# Designing a minibinder for a fungal BTB domain

A negatively charged aspartate sits on a helix beside a stretch of nonpolar side chains. It marks the site on our target, a BTB domain-containing protein from sordariomyceta. All structures and effects here come from computation, and none is measured.

Target sequence: MTNATVSQILDIVPDGDIILVVGPDKTKLRVKSMLLMAASKPFLAMLRLNWKEGHDMQQQNGPHEVSLPDDNATAMEIICAVIHFQNDKIPQTLPASDVLAVALAADKYDFLNAI

Starting binder: DPEELFRRFVEELASAEEEEEGRRRVEGLSLDELLRLAEYMFRHYRYGFFERWLLEVVEEALGEEDSEEDRKDIREAIYFLVKRALEERRRSQ

Modelled complex:
Amino acid sequence: MTNATVSQILDIVPDGDIILVVGPDKTKLRVKSMLLMAASKPFLAMLRLNWKEGHDMQQQNGPHEVSLPDDNATAMEIICAVIHFQNDKIPQTLPASDVLAVALAADKYDFLNAI
Amino acid sequence: DPEELFRRFVEELASAEEEEEGRRRVEGLSLDELLRLAEYMFRHYRYGFFERWLLEVVEEALGEEDSEEDRKDIREAIYFLVKRALEERRRSQ
Repeated sequence: MTNATVSQILDIVPDGDIILVVGPDKTKLRVKSMLLMAASKPFLAMLRLNWKEGHDMQQQNGPHEVSLPDDNATAMEIICAVIHFQNDKIPQTLPASDVLAVALAADKYDFLNAI
Repeated sequence: DPEELFRRFVEELASAEEEEEGRRRVEGLSLDELLRLAEYMFRHYRYGFFERWLLEVVEEALGEEDSEEDRKDIREAIYFLVKRALEERRRSQ
């Protein structure tokens, strides 16, 4: 059951400290929280608040998963590749629908200046 | 002319009281106007991946190979790009 039904973690960077769980398919992206917080004031607020409530969050010491169920996984993967400087993962071309998906996600999380 | 188009569009977005009004202003632009706007921003503002991707899809749309759905997506993506440029200008003021 576990191997056939569990989505694989996509390493944006292998030394990432959190996992974003994105969209209805629960796509898992391993990323560095510091780069997200530096690039995105919404993520800065989101992640600092969770750590300020440390007593309630300490029992989640496994992979630090952050659920983003309403977000587009393709867009988040692309944006994360850019902000982590993963040039080999950055598409050179995108179809119009993916350009829009990137714009929507970047606007929501204040990433547009980073990409 | 692209600079004048950009300045006019940014001023119109700055005067919009609601996000939907700003979106409607983008819907009124022709694909040629969208191309000029994207090219101006590519040359005169931050040169990043988003501007590059956007310019390419606009150029493909001018070849009449793209669907009307792609043209709608392109218009909305440009709205977000110009919205961001407006926010940067307000921070500098």

The 93-residue binder approaches mainly through helix 4, which carries F49, F50, W53 and V57, and helix 5, which carries D73, F80 and R84. That aspartate is target D107. Residues belong to the binder unless marked as the target's. Each round alters the best design so far and is judged against it.

1. Is Y47H+V57Q likely to strengthen binding? Yes, likely, and both replacements stay. On helix 4, V57 rests against target A96, whereas Q57 hydrogen-bonds to the backbone of target Q92 and L94. Loop position 47 makes no steady contact either way. The glutamine's amide is thus the more plausible contributor, though it is not tested alone.

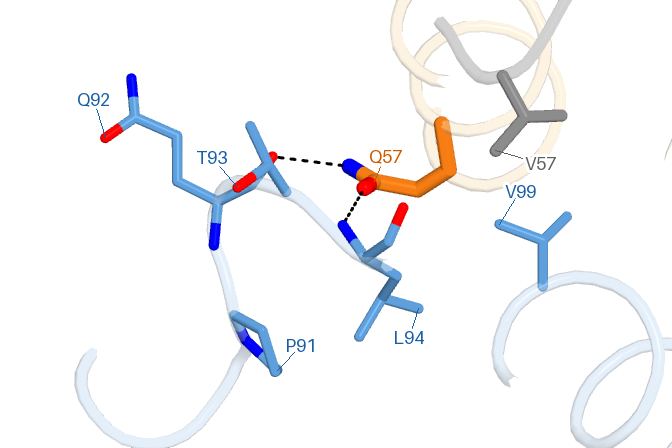
V57Q near target Q92, T93 and L94, with the old binder laid onto the new pose (old side chain gray, new orange, target residues blue). Throughout, dashed lines are the polar contacts of just the one model drawn; a bond that most other predictions lack is treated as absent in the text.

2. Is Q57D expected to be affinity-enhancing or affinity-reducing? Expected to be reducing, so Q57 stays. The pose shifts, and aspartate trades the bonds to target Q92 and L94 for one to the backbone of target A96. Shorter and unable to donate a hydrogen bond, it seems a poor stand-in for glutamine.

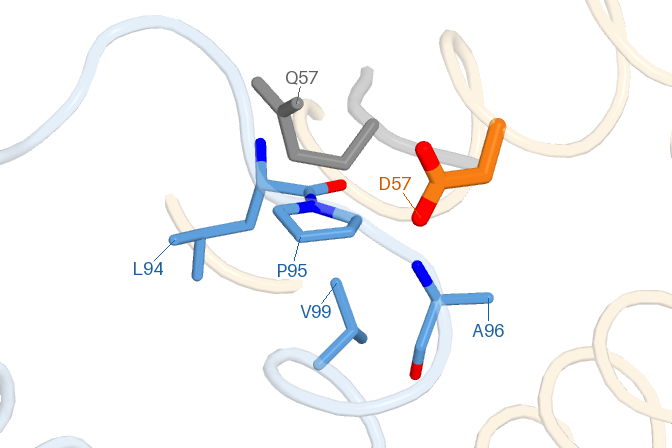
Q57D near target L94, P95 and A96, with the old binder laid onto the new pose.

3. Is G48K+E60V+K83H likely to make the binder stickier toward the target? No, likely less sticky, and the set is dropped. Loop residue K48 gains contact with target A114 and I115, and V60 with target T93. On helix 5, however, H83 loses lysine's salt bridge to target D107, which may outweigh those gains.

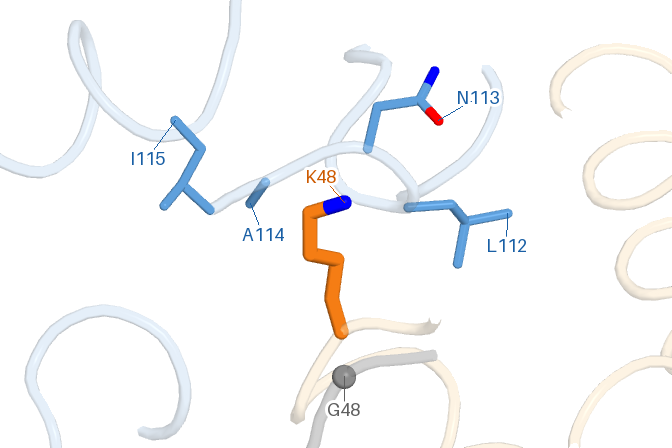
G48K beside target A114 and I115.

4. How would binding shift if the binder took on F50V? It would probably strengthen, and V50 is adopted. The phenylalanine on helix 4 touches target I79, V82, V102, A106 and L112, while valine keeps only I79. Meanwhile F49 reaches target F85 and W53 reaches target V102. Removing the ring perhaps lets its neighbors settle better.

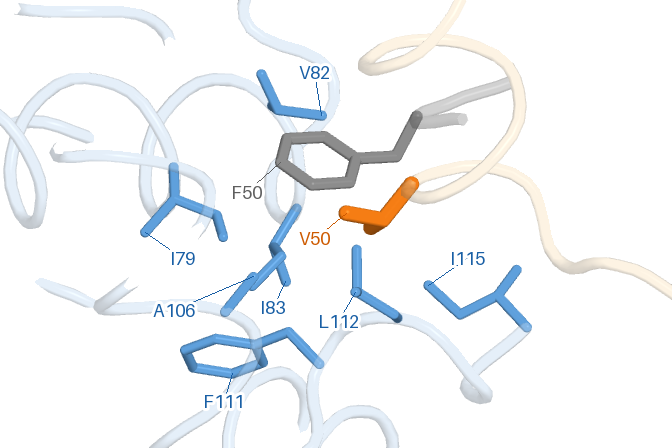
F50V among target I79, V82, A106 and L112.

5. Does binding shift with R46P+E60K+F80I? It is predicted to shift upward, and all three carry forward. K60 hydrogen-bonds to the backbone of target Q92, where glutamate only grazes target T93. I80 retains phenylalanine's contacts with target A103, L104 and D107, while A77 takes over target L100. Position 46 has no steady contact before or after. The credit cannot be divided.

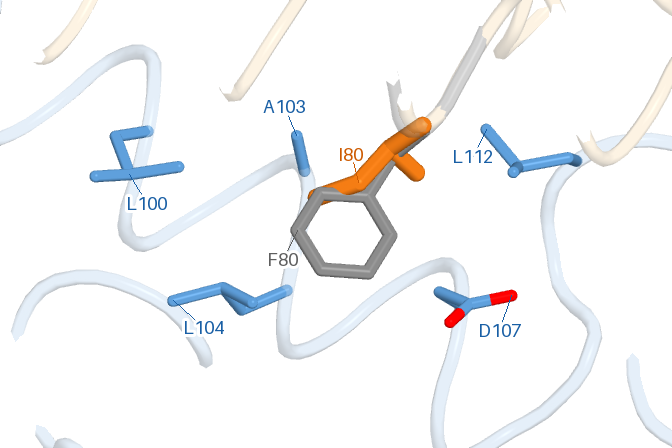
F80I facing target L100, A103, L104 and D107.

6. Is E51M+V58W likely to strengthen binding? No, it probably weakens it greatly, and both are discarded. On helix 4, M51 largely gives up glutamate's contact with target L112, and W58 presses on target V99, which valine only brushes. W53 loses target V102 and I80 loses target A103, suggesting that the interface is disturbed despite new backbone hydrogen bonds elsewhere.

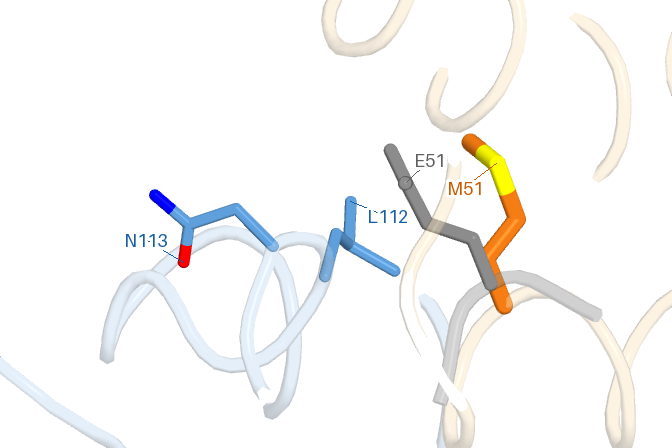
E51M near target L112 and N113.

7. Is D70F+A77I expected to enhance or reduce affinity? Expected to reduce it, so neither stays. On helix 5, F70 touches target A96 just as aspartate does, and I77 extends alanine's contact with target L100 to target V99 and A103. These contacts do not explain the decline.

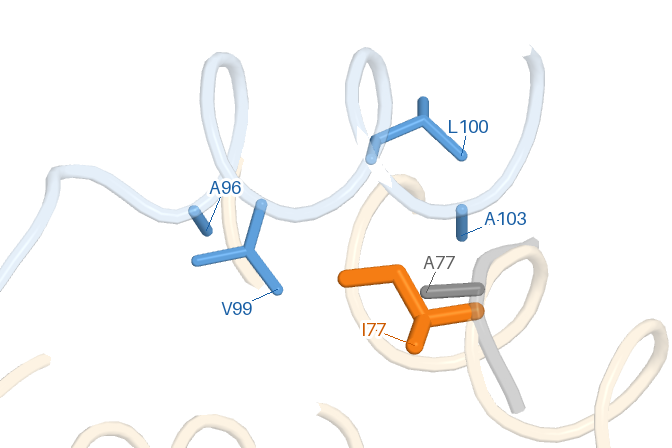
A77I facing target V99, L100 and A103.

8. Is W53F+A77F+I80L likely to make the binder stickier? No, likely far less sticky, and the set is rejected. The complex cannot be modelled reliably, so the new contacts are unknown. Beforehand, W53 lies among target I78, V82, I90, L94 and V102, A77 meets target L100, and I80 meets target A103, L104 and D107. Shrinking the tryptophan or crowding position 77 could each be responsible.

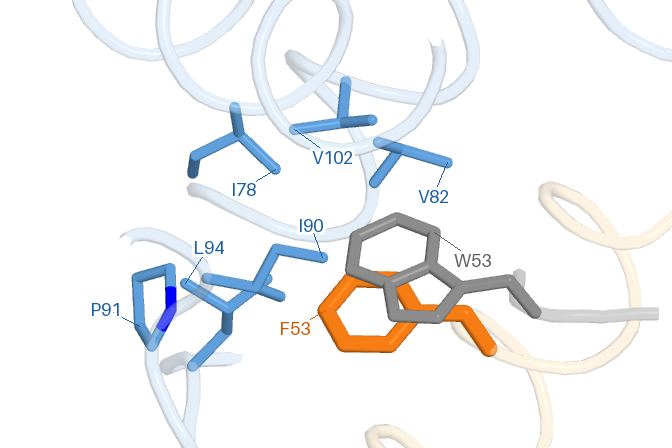
W53F with target I78, V82, I90, L94 and V102.

9. How would binding shift with D70R+I74E? It would likely weaken sharply, so D70 and I74 remain. Both helix 5 positions still touch target A96, but contacts with target F85, F111 and L112 disappear elsewhere. Replacing nonpolar isoleucine with a charge beside that alanine may unsettle the fit.

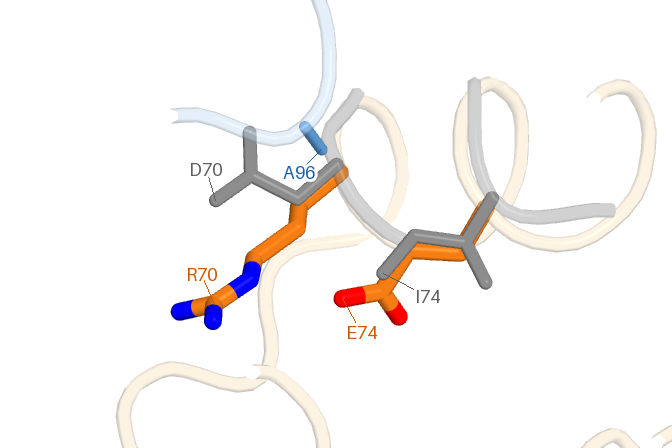
I74E and D70R beside target A96.

10. Can we say how binding shifts with V58W+K83W+R84N? The prediction is downward, and none is kept. Unlike valine, which skims target V99, W58 finds no steady partner. W83 loses the salt bridge to target D107. N84 still touches target L112 and hydrogen-bonds to target N113, but forfeits arginine's bridges to target D107 and D110. Losing positive charge opposite these aspartates is a plausible cause.

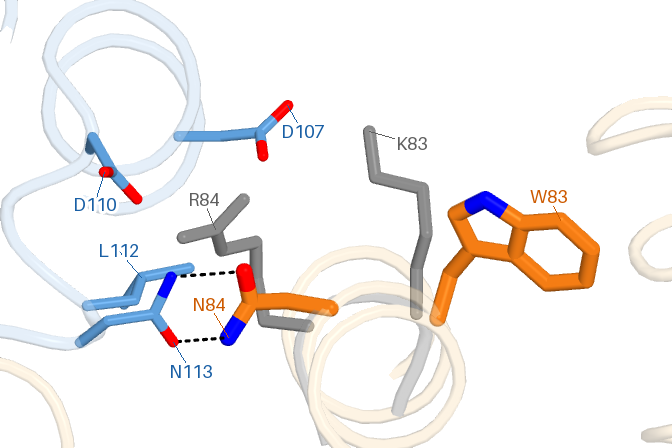
R84N and K83W near target D107, D110, L112 and N113.

11. Is K60L+I80A likely to strengthen binding? No, it probably weakens it, and both are dropped. Leucine's side chain cannot reproduce lysine's hydrogen bond to target Q92. Alanine, too short to cover target A103, L104 and D107 as isoleucine does, only grazes A103. Either loss could matter.

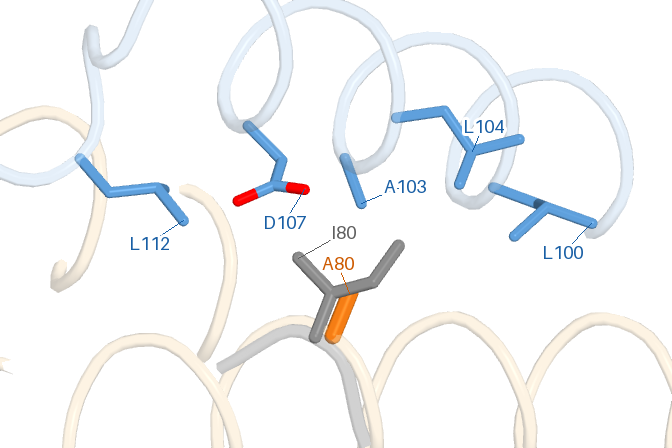
I80A opposite target A103, L104 and D107.

12. Is V50Y+A61P expected to enhance or reduce affinity? Expected to reduce it, so the pair is set aside. V50 currently touches target F111, whereas tyrosine reaches target V102, A106 and L112, and W53 loses target V82. P61 loses alanine's light contacts around target A96. The returning ring may crowd the site, or proline may distort helix 4.

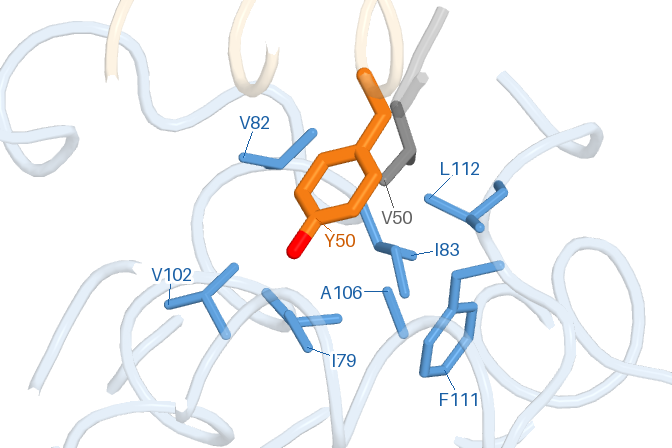
V50Y among target V102, A106, F111 and L112.

13. Is W53Y+D70E+R84K likely to make the binder stickier? No, likely about unchanged, and the best design so far stands. Y53 keeps most of tryptophan's nonpolar partners, losing target V102 but hydrogen-bonding to the backbone of target P91. E70 still touches target A96, and K84 bridges to target D110 but no longer D107. These conservative replacements may be individually mild or may offset each other.

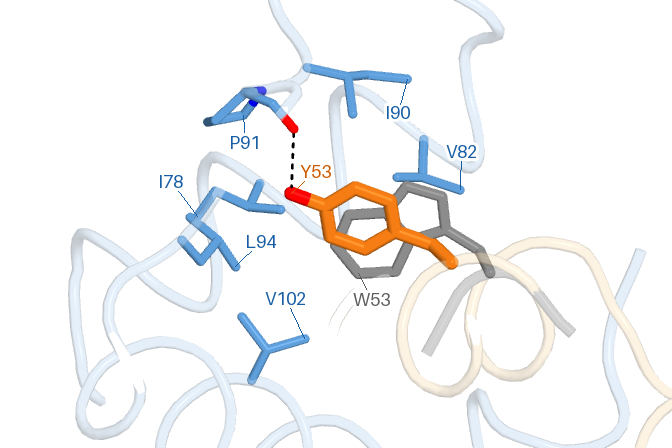
W53Y among target I78, V82, I90, P91 and L94.

14. How would binding shift with V50L+E51D? It would probably strengthen, and both are adopted. L50 contacts target I79 and V82 in place of F111, while the shorter D51 leaves target L112 and just skims target N113. R84 gains a hydrogen bond to the backbone of target A106. Leucine may offer reach without a ring's bulk, though its effect is not isolated.

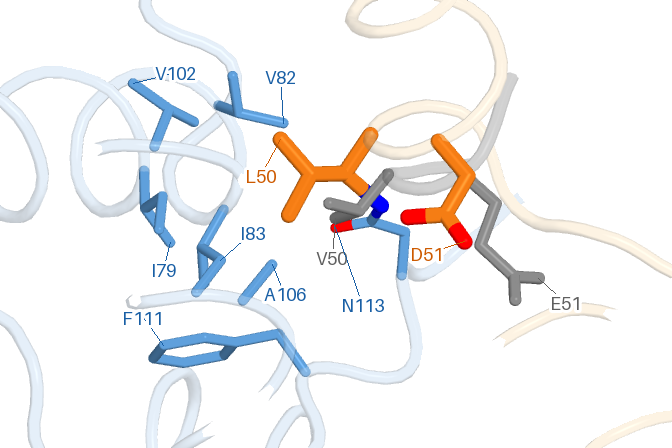
V50L and E51D near target I79, V82, F111 and N113.

15. Does binding shift with D73E+R84K? It is computed to shift downward, so D73 and R84 stay. On helix 5, E73 keeps target A96 and L100 and adds a backbone bond to target S97. K84 forms salt bridges to target D107 and D110 but loses arginine's bonds to the backbone of target A106 and F111. Q57 also loses its bond to target Q92. The lost bonds may outweigh the new ones.

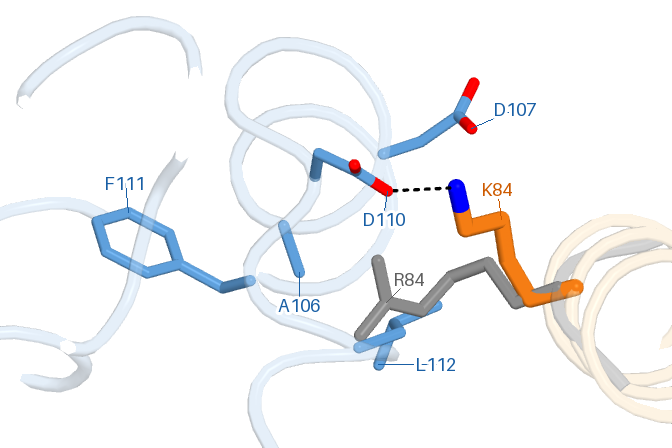
R84K near target A106, D107, D110 and F111.

16. Is G48E+R84Q likely to strengthen binding? No, it probably weakens it greatly, and neither is kept. Where glycine hardly meets target N113, E48 lies along target N113, A114 and I115. Q84 trades arginine's backbone bonds for hydrogen bonds to target D107 and N113. Both replacements make the binder more negative, which presumably suits this acidic edge poorly.

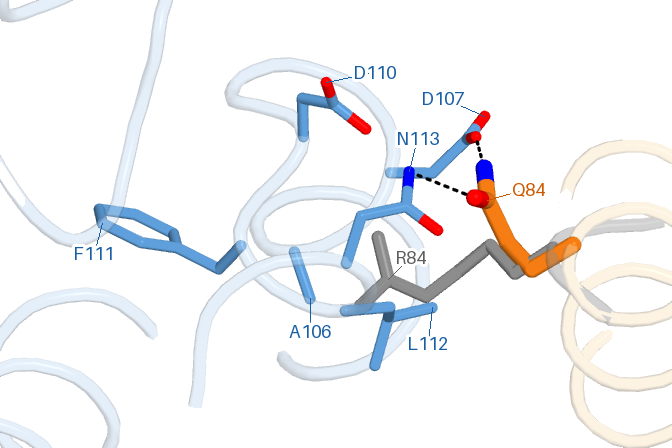
R84Q near target A106, D107, F111 and N113.

17. Is W53Y+I80L+R84K expected to enhance or reduce affinity? Expected to do neither, so the best design so far stands. Y53 keeps target I78, I90 and L94 and bonds to the backbone of target P91. L80 matches isoleucine's contacts, and K84 retains the backbone bond to target F111 but not A106. Similar chemistry appears to preserve the fit.

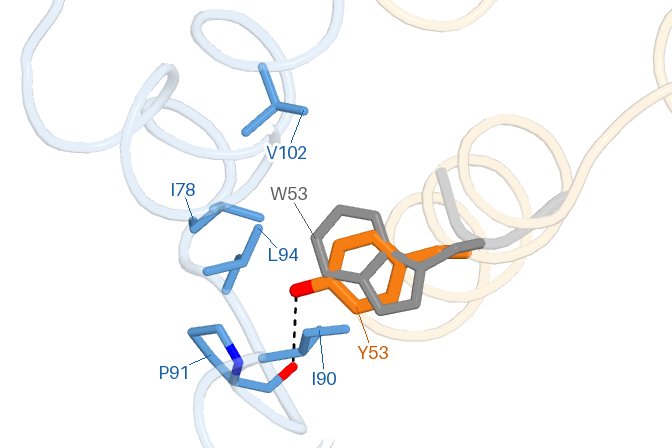
W53Y among target I78, I90, P91 and L94.

The best design overall comes from round 14 and carries R46P+Y47H+F50L+E51D+V57Q+E60K+F80I. Its interface is modelled with confidence, and it is predicted to bind far better than the starting binder.

Final binder: DPEELFRRFVEELASAEEEEEGRRRVEGLSLDELLRLAEYMFRHYPHGFLDRWLLEQVEKALGEEDSEEDRKDIREAIYILVKRALEERRRSQ

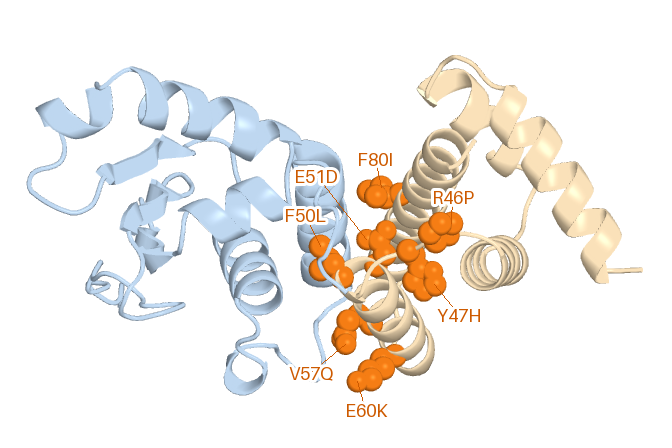
The final complex, with the target pale blue, the binder pale orange and side chains that differ from the start as orange spheres.

## What this target wants

On helix 4, the predictions favor nonpolar side chains: F49 against target V82, an aliphatic residue at 50 near target I79, and L54 against target V102 and A103. Position 53 suits tryptophan or tyrosine among target I78, I90 and L94. Long hydrogen-bond donors, Q57 and K60, reach the backbone of target Q92.

On helix 5, they favor nonpolar I74 by target A96, small A77 by target L100, and isoleucine or leucine at 80 over target A103 and L104. Positive residues belong opposite target D107 and D110: K83, R91 and R84, where lysine is sometimes tolerated.

The predictions argue against a ring at 50 and aspartate at 57. More tentatively, since these come from combined replacements, they disfavor larger side chains at 48, 58 and 77, a charge at 74, alanine at 80, and losing the positive charge at 83 or 84.